Researcher: The target is a DUF6998 domain-containing protein from Flavobacteriales.

Target sequence: MKAEELQQTIRELWGIVRKLEDNYKKDNRKFTVDGHLLGSIGEVYAKEKFNLELLKNSEKRHDAIDPATNKKYQIKITQRNKVGLSSEPDNLIVIKIKESGLPVISYKGCGKIVWESIKHKKGKQKFISINQLSVLKQNV

Starting minibinder: NLSEEYKKYLIDFVKSGKFQGFSKETQIRILKAMYVNALEEEEEGKDYGYDFKLLKELIKALQ

This is the structural model for those sequences.
Amino acid sequence: MKAEELQQTIRELWGIVRKLEDNYKKDNRKFTVDGHLLGSIGEVYAKEKFNLELLKNSEKRHDAIDPATNKKYQIKITQRNKVGLSSEPDNLIVIKIKESGLPVISYKGCGKIVWESIKHKKGKQKFISINQLSVLKQNV
Amino acid sequence: NLSEEYKKYLIDFVKSGKFQGFSKETQIRILKAMYVNALEEEEEGKDYGYDFKLLKELIKALQ
């Protein structure tokens, strides 16, 4: 599936979720896409958009590799304003999915610059915001 | 004391070979990102001893 077609498919899924939420608003139930489904959407979207190869689960720290450059990427996706890192990736892709289901690339680049800006934080999971990532963006 | 811990970390960080190895433009971006993060954490009621004054001084010195 090409990236444009995949983007449309994701937006259609969000449309279905919104219909469920709208029809059951008074029941105070959540239909949020999260967990493995959200993670897989992020990985396949990055795969198609950047022509990456997805790595097997045995690979540590990284979800994909660019066969043209041999750069390895960790892929993070969120519907909120933060993503968590537990280690320094070689390279990082962060995807923000808007309420419409539109995926936006919030960061793609060096993992070291990102990790150095947050490694002082306590805990195994170190969170970085979309706003902080926007400041760290490098010209490609 | 968290404030002293953060201050020591920040001073050690900017002196480090890793930080010094970045371009001036990248150094400014990293420090600005740390400043943005500190503001957001404080707004969430989290206090990790961020030194806003030192961050601002370091950014100004690199500009």

Modeller: Every structure and binding effect discussed here is inferred by computation, not measured.

Researcher: What does K18R/Y50D do to the binder in the first round?

Modeller: The pair is predicted to strengthen binding, and this variant becomes the parent sequence. In helix 2, Arg18 keeps lysine's salt bridge to target Glu116 and adds one to Glu88, though it lies near the target's positive Lys112 and Lys119. Loop residue Tyr50 only grazes target His120 and Lys121, and aspartate there has no lasting contact. Either replacement could be responsible.

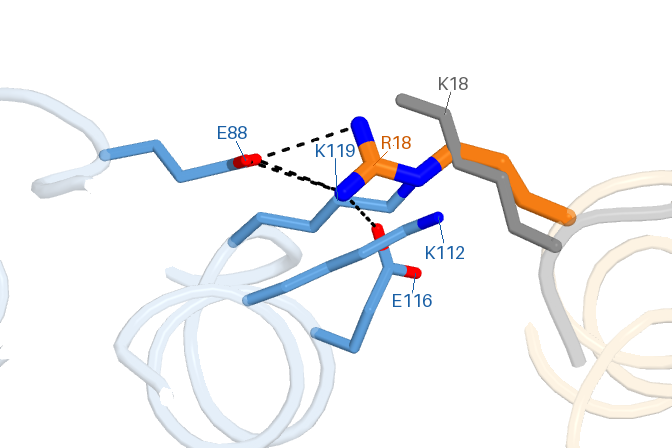
K18R, with the old side chain gray, the new one orange, and target Glu88, Lys112, Glu116 and Lys119 blue. Here and below, any dashes link polar atoms that lie close in one sampled model; the description keeps to bonds found in a majority of the models.

Researcher: What about R18S/K32Q?

Modeller: It is predicted to be neutral, so the parent sequence stays. Ser18 trades both salt bridges for a hydrogen bond to target Glu116, but also removes a positive charge near the target's lysines, which may compensate. Position 32, in helix 3, just brushes target Val135 with either residue.

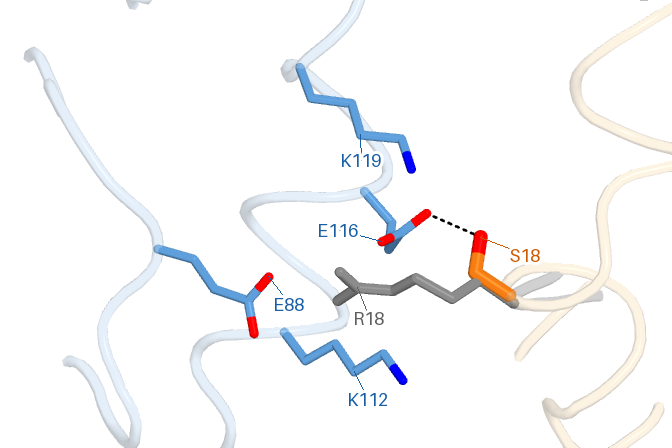
R18S beside target Glu88, Lys112, Glu116 and Lys119.

Researcher: And N37G, in helix 3?

Modeller: The modelled interaction gets much stronger, and Gly37 joins the parent sequence. Asn37 hydrogen-bonds to target Lys121 and rests against Gln132, whereas glycine hardly reaches Gln132. Losing contacts does not explain a gain, but perhaps a side chain here keeps the helix from settling against the target.

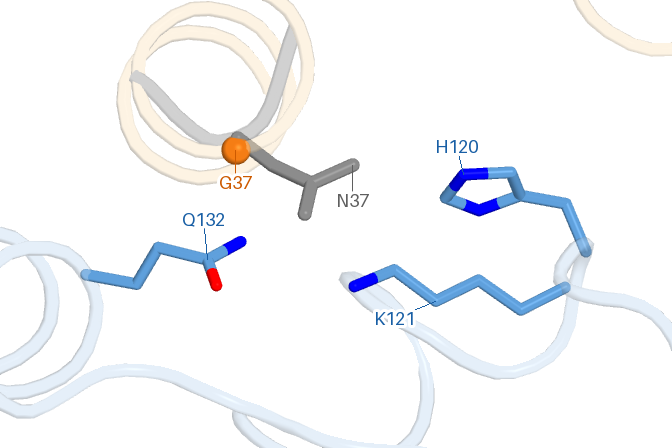
N37G with target His120, Lys121 and Gln132.

Researcher: How does Y9E fare in helix 1?

Modeller: It is predicted to weaken binding and is dropped. The Tyr9 ring lies against target His120, which glutamate only skims, and binder Tyr6 loses its contact there too. That histidine seems to prefer aromatic neighbours.

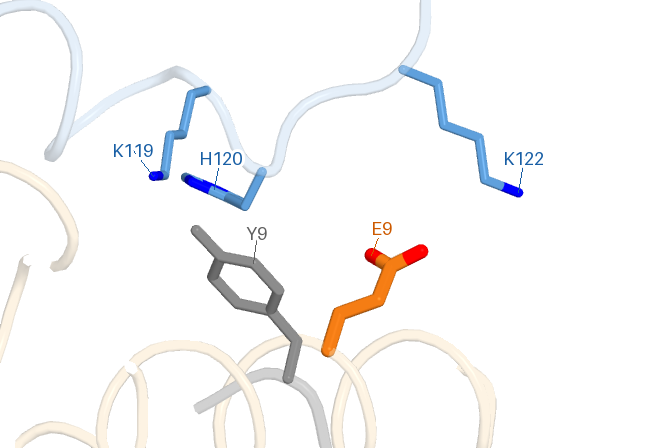
Y9E near target Lys119, His120 and Lys122.

Researcher: What happens with E40D, in helix 3?

Modeller: This replacement is predicted to destabilize the complex, so Glu40 stays. Glutamate hydrogen-bonds to target Ser129 and Asn131, while aspartate keeps only Ser129. The charge is the same, so the shorter reach is the likely cause.

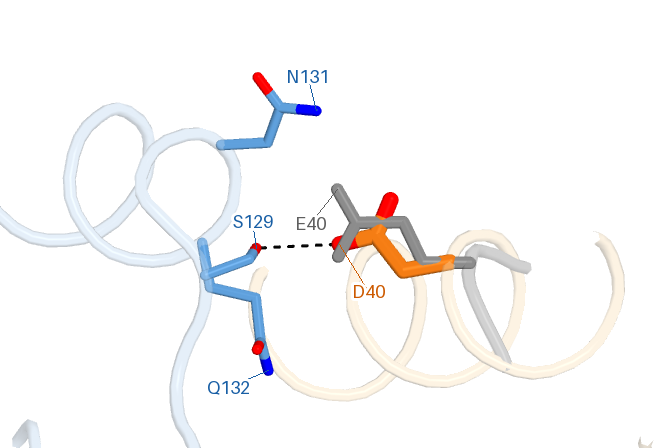
E40D with target Ser129, Asn131 and Gln132.

Researcher: And going back to lysine with R18K?

Modeller: The modelled interaction is essentially unchanged, and Arg18 remains. Lysine keeps the salt bridge to target Glu116 and loses the one to Glu88. That bridge therefore looks dispensable, which hints that Y50D matters in the first round, although it is not tested alone.

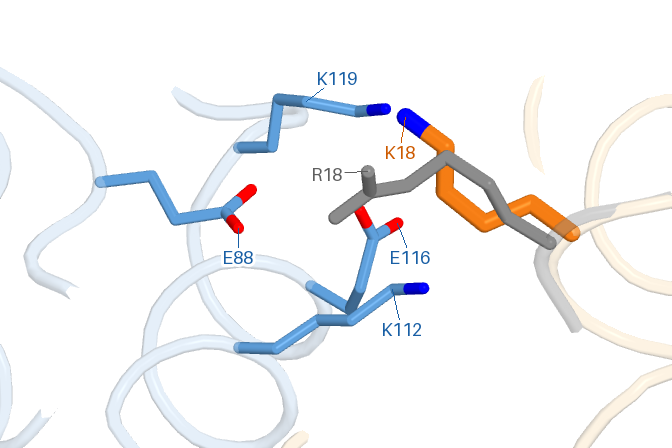
R18K among target Glu88, Lys112, Glu116 and Lys119.

Researcher: What does I30Y/V36S do in helix 3?

Modeller: It is predicted to be strongly deleterious and is rejected. In the parent sequence, Ile30 nestles against target Ile113, Glu116 and Ser117, and Val36 against target Asn131 and Gln132. The variant cannot be placed reliably on the target, so its contacts are unknown. Tyrosine may be too bulky or serine too small, but their effects cannot be separated.

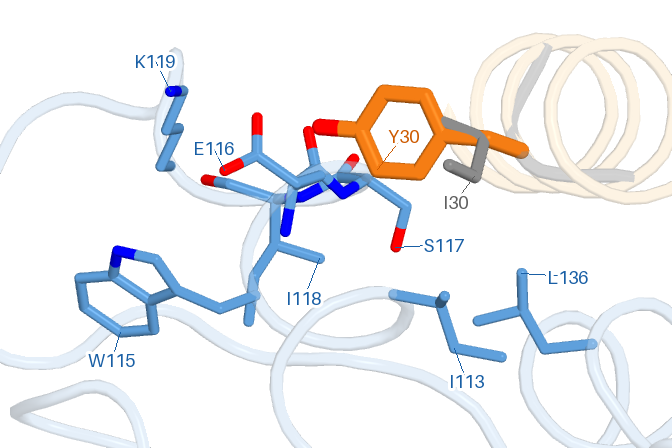
I30Y, overlaid on the parent's pose, with target Ile113, Trp115, Glu116, Ser117, Ile118, Lys119 and Leu136.

Researcher: How about R18N?

Modeller: Predicted binding is about the same, so the parent sequence stands. Asparagine gives up arginine's salt bridges but touches target Glu116 and hydrogen-bonds to it. A polar contact with that glutamate appears sufficient, with or without a charge.

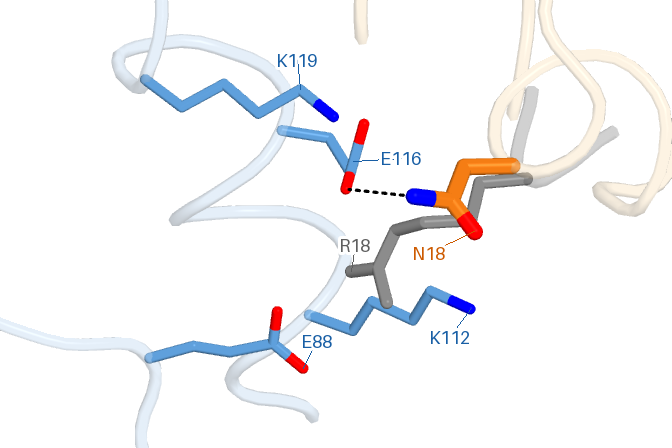
R18N with target Glu88, Lys112, Glu116 and Lys119.

Researcher: And the round with Y6Q/E40D?

Modeller: The modelled interaction gets weaker, and neither replacement is kept. In helix 1, Gln6 loses tyrosine's contact with target His120, while Asp40 again misses target Asn131. Salt bridges from binder Glu5 and Glu44 to target Lys122 and Lys82 also disappear. Since E40D is unfavorable alone, the share due to Y6Q is unclear.

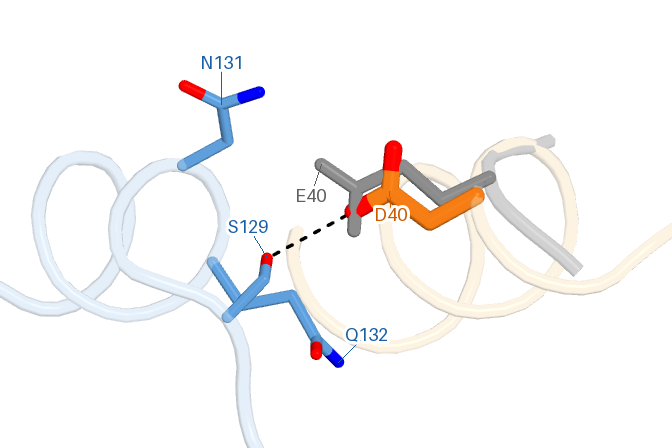
E40D, from Y6Q/E40D, with target Ser129, Asn131 and Gln132.

Researcher: What comes of G37L?

Modeller: It is predicted to destabilize the complex greatly, so Gly37 stays. Leucine presses against target Lys121 and Gln132, but other contacts go, including binder Ala33 with target Val135 and the hydrogen bond from binder Arg29 to the backbone of target Lys137. Both asparagine and leucine trail glycine by far, which suggests there is little room here.

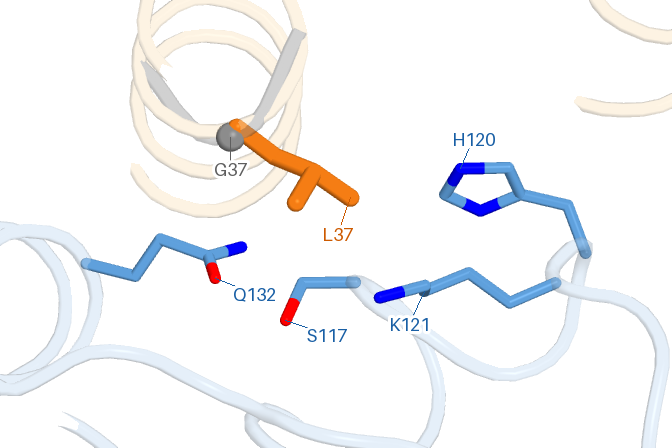
G37L with target Ser117, His120, Lys121 and Gln132.

Researcher: And F22I, in the loop before helix 3?

Modeller: That replacement is predicted to be deleterious and is set aside. Phe22 spans target Lys112, Ile113 and Glu116, while isoleucine reaches only Lys112. Both are hydrophobic, so the breadth of the ring probably matters.

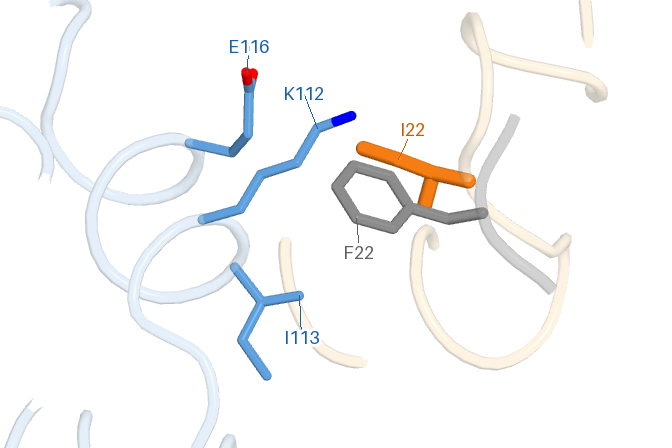
F22I beside target Lys112, Ile113 and Glu116.

Researcher: What is the effect of K32F?

Modeller: The modelled interaction gets much weaker, and Lys32 stays. Phenylalanine sits against target Val135, which lysine scarcely meets. Elsewhere, binder Phe13 loses contact with target Glu116, and binder Arg18 its bridge to target Glu88. These changes do not readily explain so large a drop.

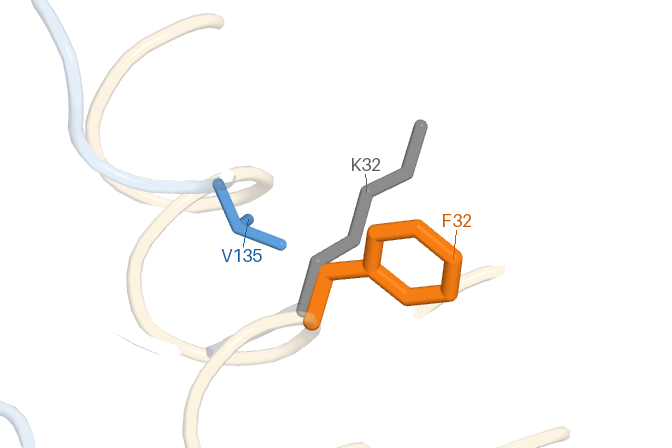
K32F next to target Val135.

Researcher: How does F52P turn out, in helix 4?

Modeller: It is predicted to be beneficial and enters the parent sequence. Neither residue has a persistent contact with the target, but nearby binder Asp50 gains a salt bridge to target Lys121, while binder Glu5 loses its bridge to target Lys122. Proline restricts the backbone and may reposition the preceding loop, an indirect effect.

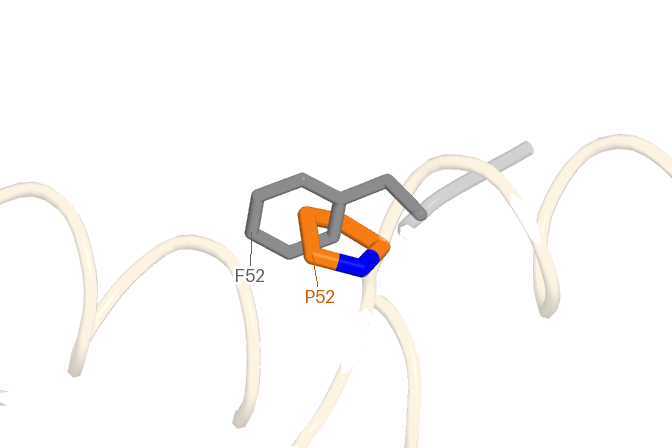
F52P, with no target residue close enough to be drawn.

Researcher: What about F22A?

Modeller: This one is predicted to weaken binding, so Phe22 is retained. Alanine loses all of the ring's contacts with target Lys112, Ile113 and Glu116. Together with F22I, that points to a need for a large, flat side chain.

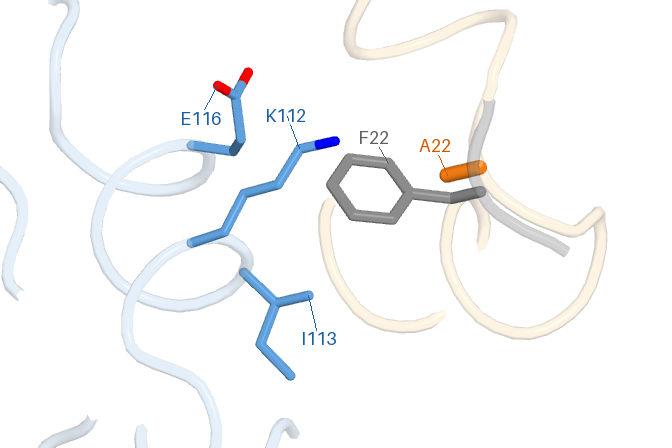
F22A with target Lys112, Ile113 and Glu116.

Researcher: And I30M?

Modeller: The complex is predicted to be much less stable, and Ile30 stays. Methionine still meets target Ile113 and Glu116 but exchanges Ser117 for Leu136. Compact, branched isoleucine may fit this patch better than a longer, flexible chain.

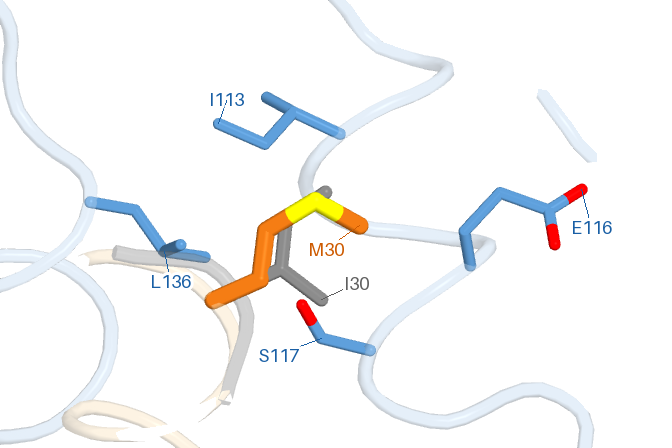
I30M among target Ile113, Glu116, Ser117 and Leu136.

Researcher: What does F13L/K32Q do?

Modeller: The pair is predicted to weaken binding sharply and is discarded. In helix 1, Phe13 leans on target Glu116 and Lys119, and leucine holds neither. Gln32, like lysine, only grazes target Val135. K32Q also appears in an earlier neutral pair, so the lost ring is the likelier cause, though no variant isolates it.

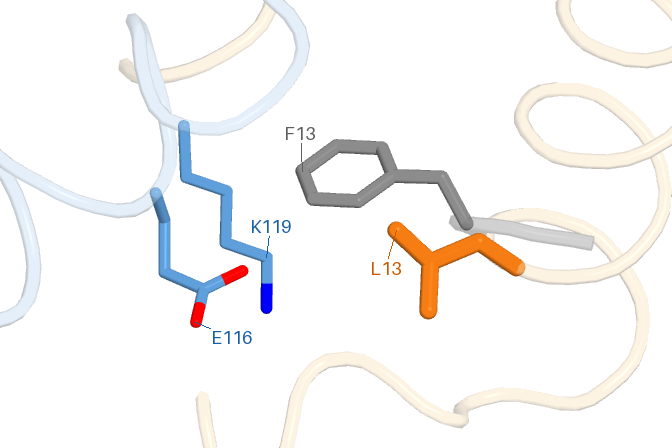
F13L near target Glu116 and Lys119.

Researcher: And A33L, in helix 3?

Modeller: The modelled interaction gets weaker, so Ala33 stays. Both residues make a backbone hydrogen bond to target Gln132 and touch Leu136. Leucine adds packing against target Ile113, Ser117 and Gln132 but leaves Val135, while binder Phe13 loses target Lys119 and binder Phe22 loses target Ile113. The extra bulk may shift the binder at the expense of those rings.

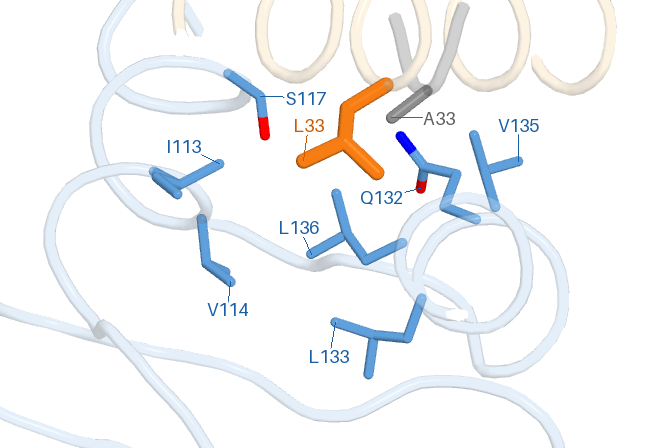
A33L with target Ile113, Val114, Ser117, Gln132, Leu133, Val135 and Leu136.

Researcher: Which design is best overall?

Modeller: The one carrying K18R/N37G/Y50D/F52P. It is predicted to bind much more strongly than the starting design, and its interface is modelled with confidence.

Final sequence: NLSEEYKKYLIDFVKSGRFQGFSKETQIRILKAMYVGALEEEEEGKDYGDDPKLLKELIKALQ

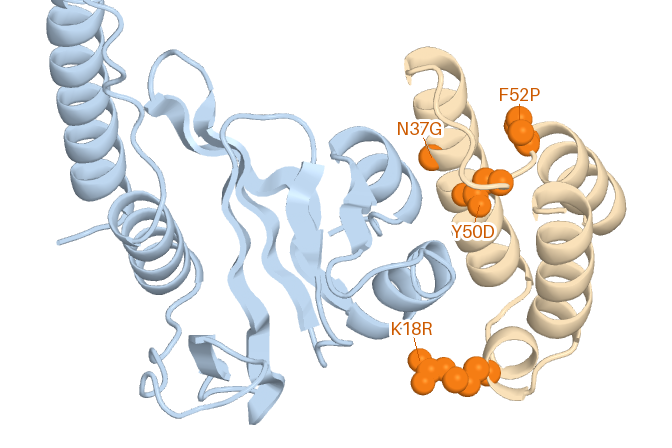
The final complex, with the target pale blue, the binder pale orange, and side chains that differ from the start as orange spheres.

Researcher: What does this target want from a binder?

Modeller: The predictions favor a closely fitting helix 3, with glycine at 37, small alanine at 33, and branched isoleucine at 30 against target Ile113, Glu116 and Ser117. Glutamate at 40 has the length to reach both target Ser129 and Asn131. Around that helix, they favor aromatic rings: Phe22 across target Lys112, Ile113 and Glu116, Tyr9 on target His120, and probably Phe13 on target Glu116 and Lys119.

Binder position 18 accepts several polar partners for target Glu116, and proline is favored at binder position 52. The binder's acidic Glu41 and Asp50 pair with target Lys121, and its Glu44 with target Lys82, though none is tested alone.

The predictions argue against removing those rings, shortening Glu40, or putting methionine at 30, phenylalanine at 32, or leucine at 33 or 37. Each of those last four makes new local contacts, yet the modelled interaction gets weaker.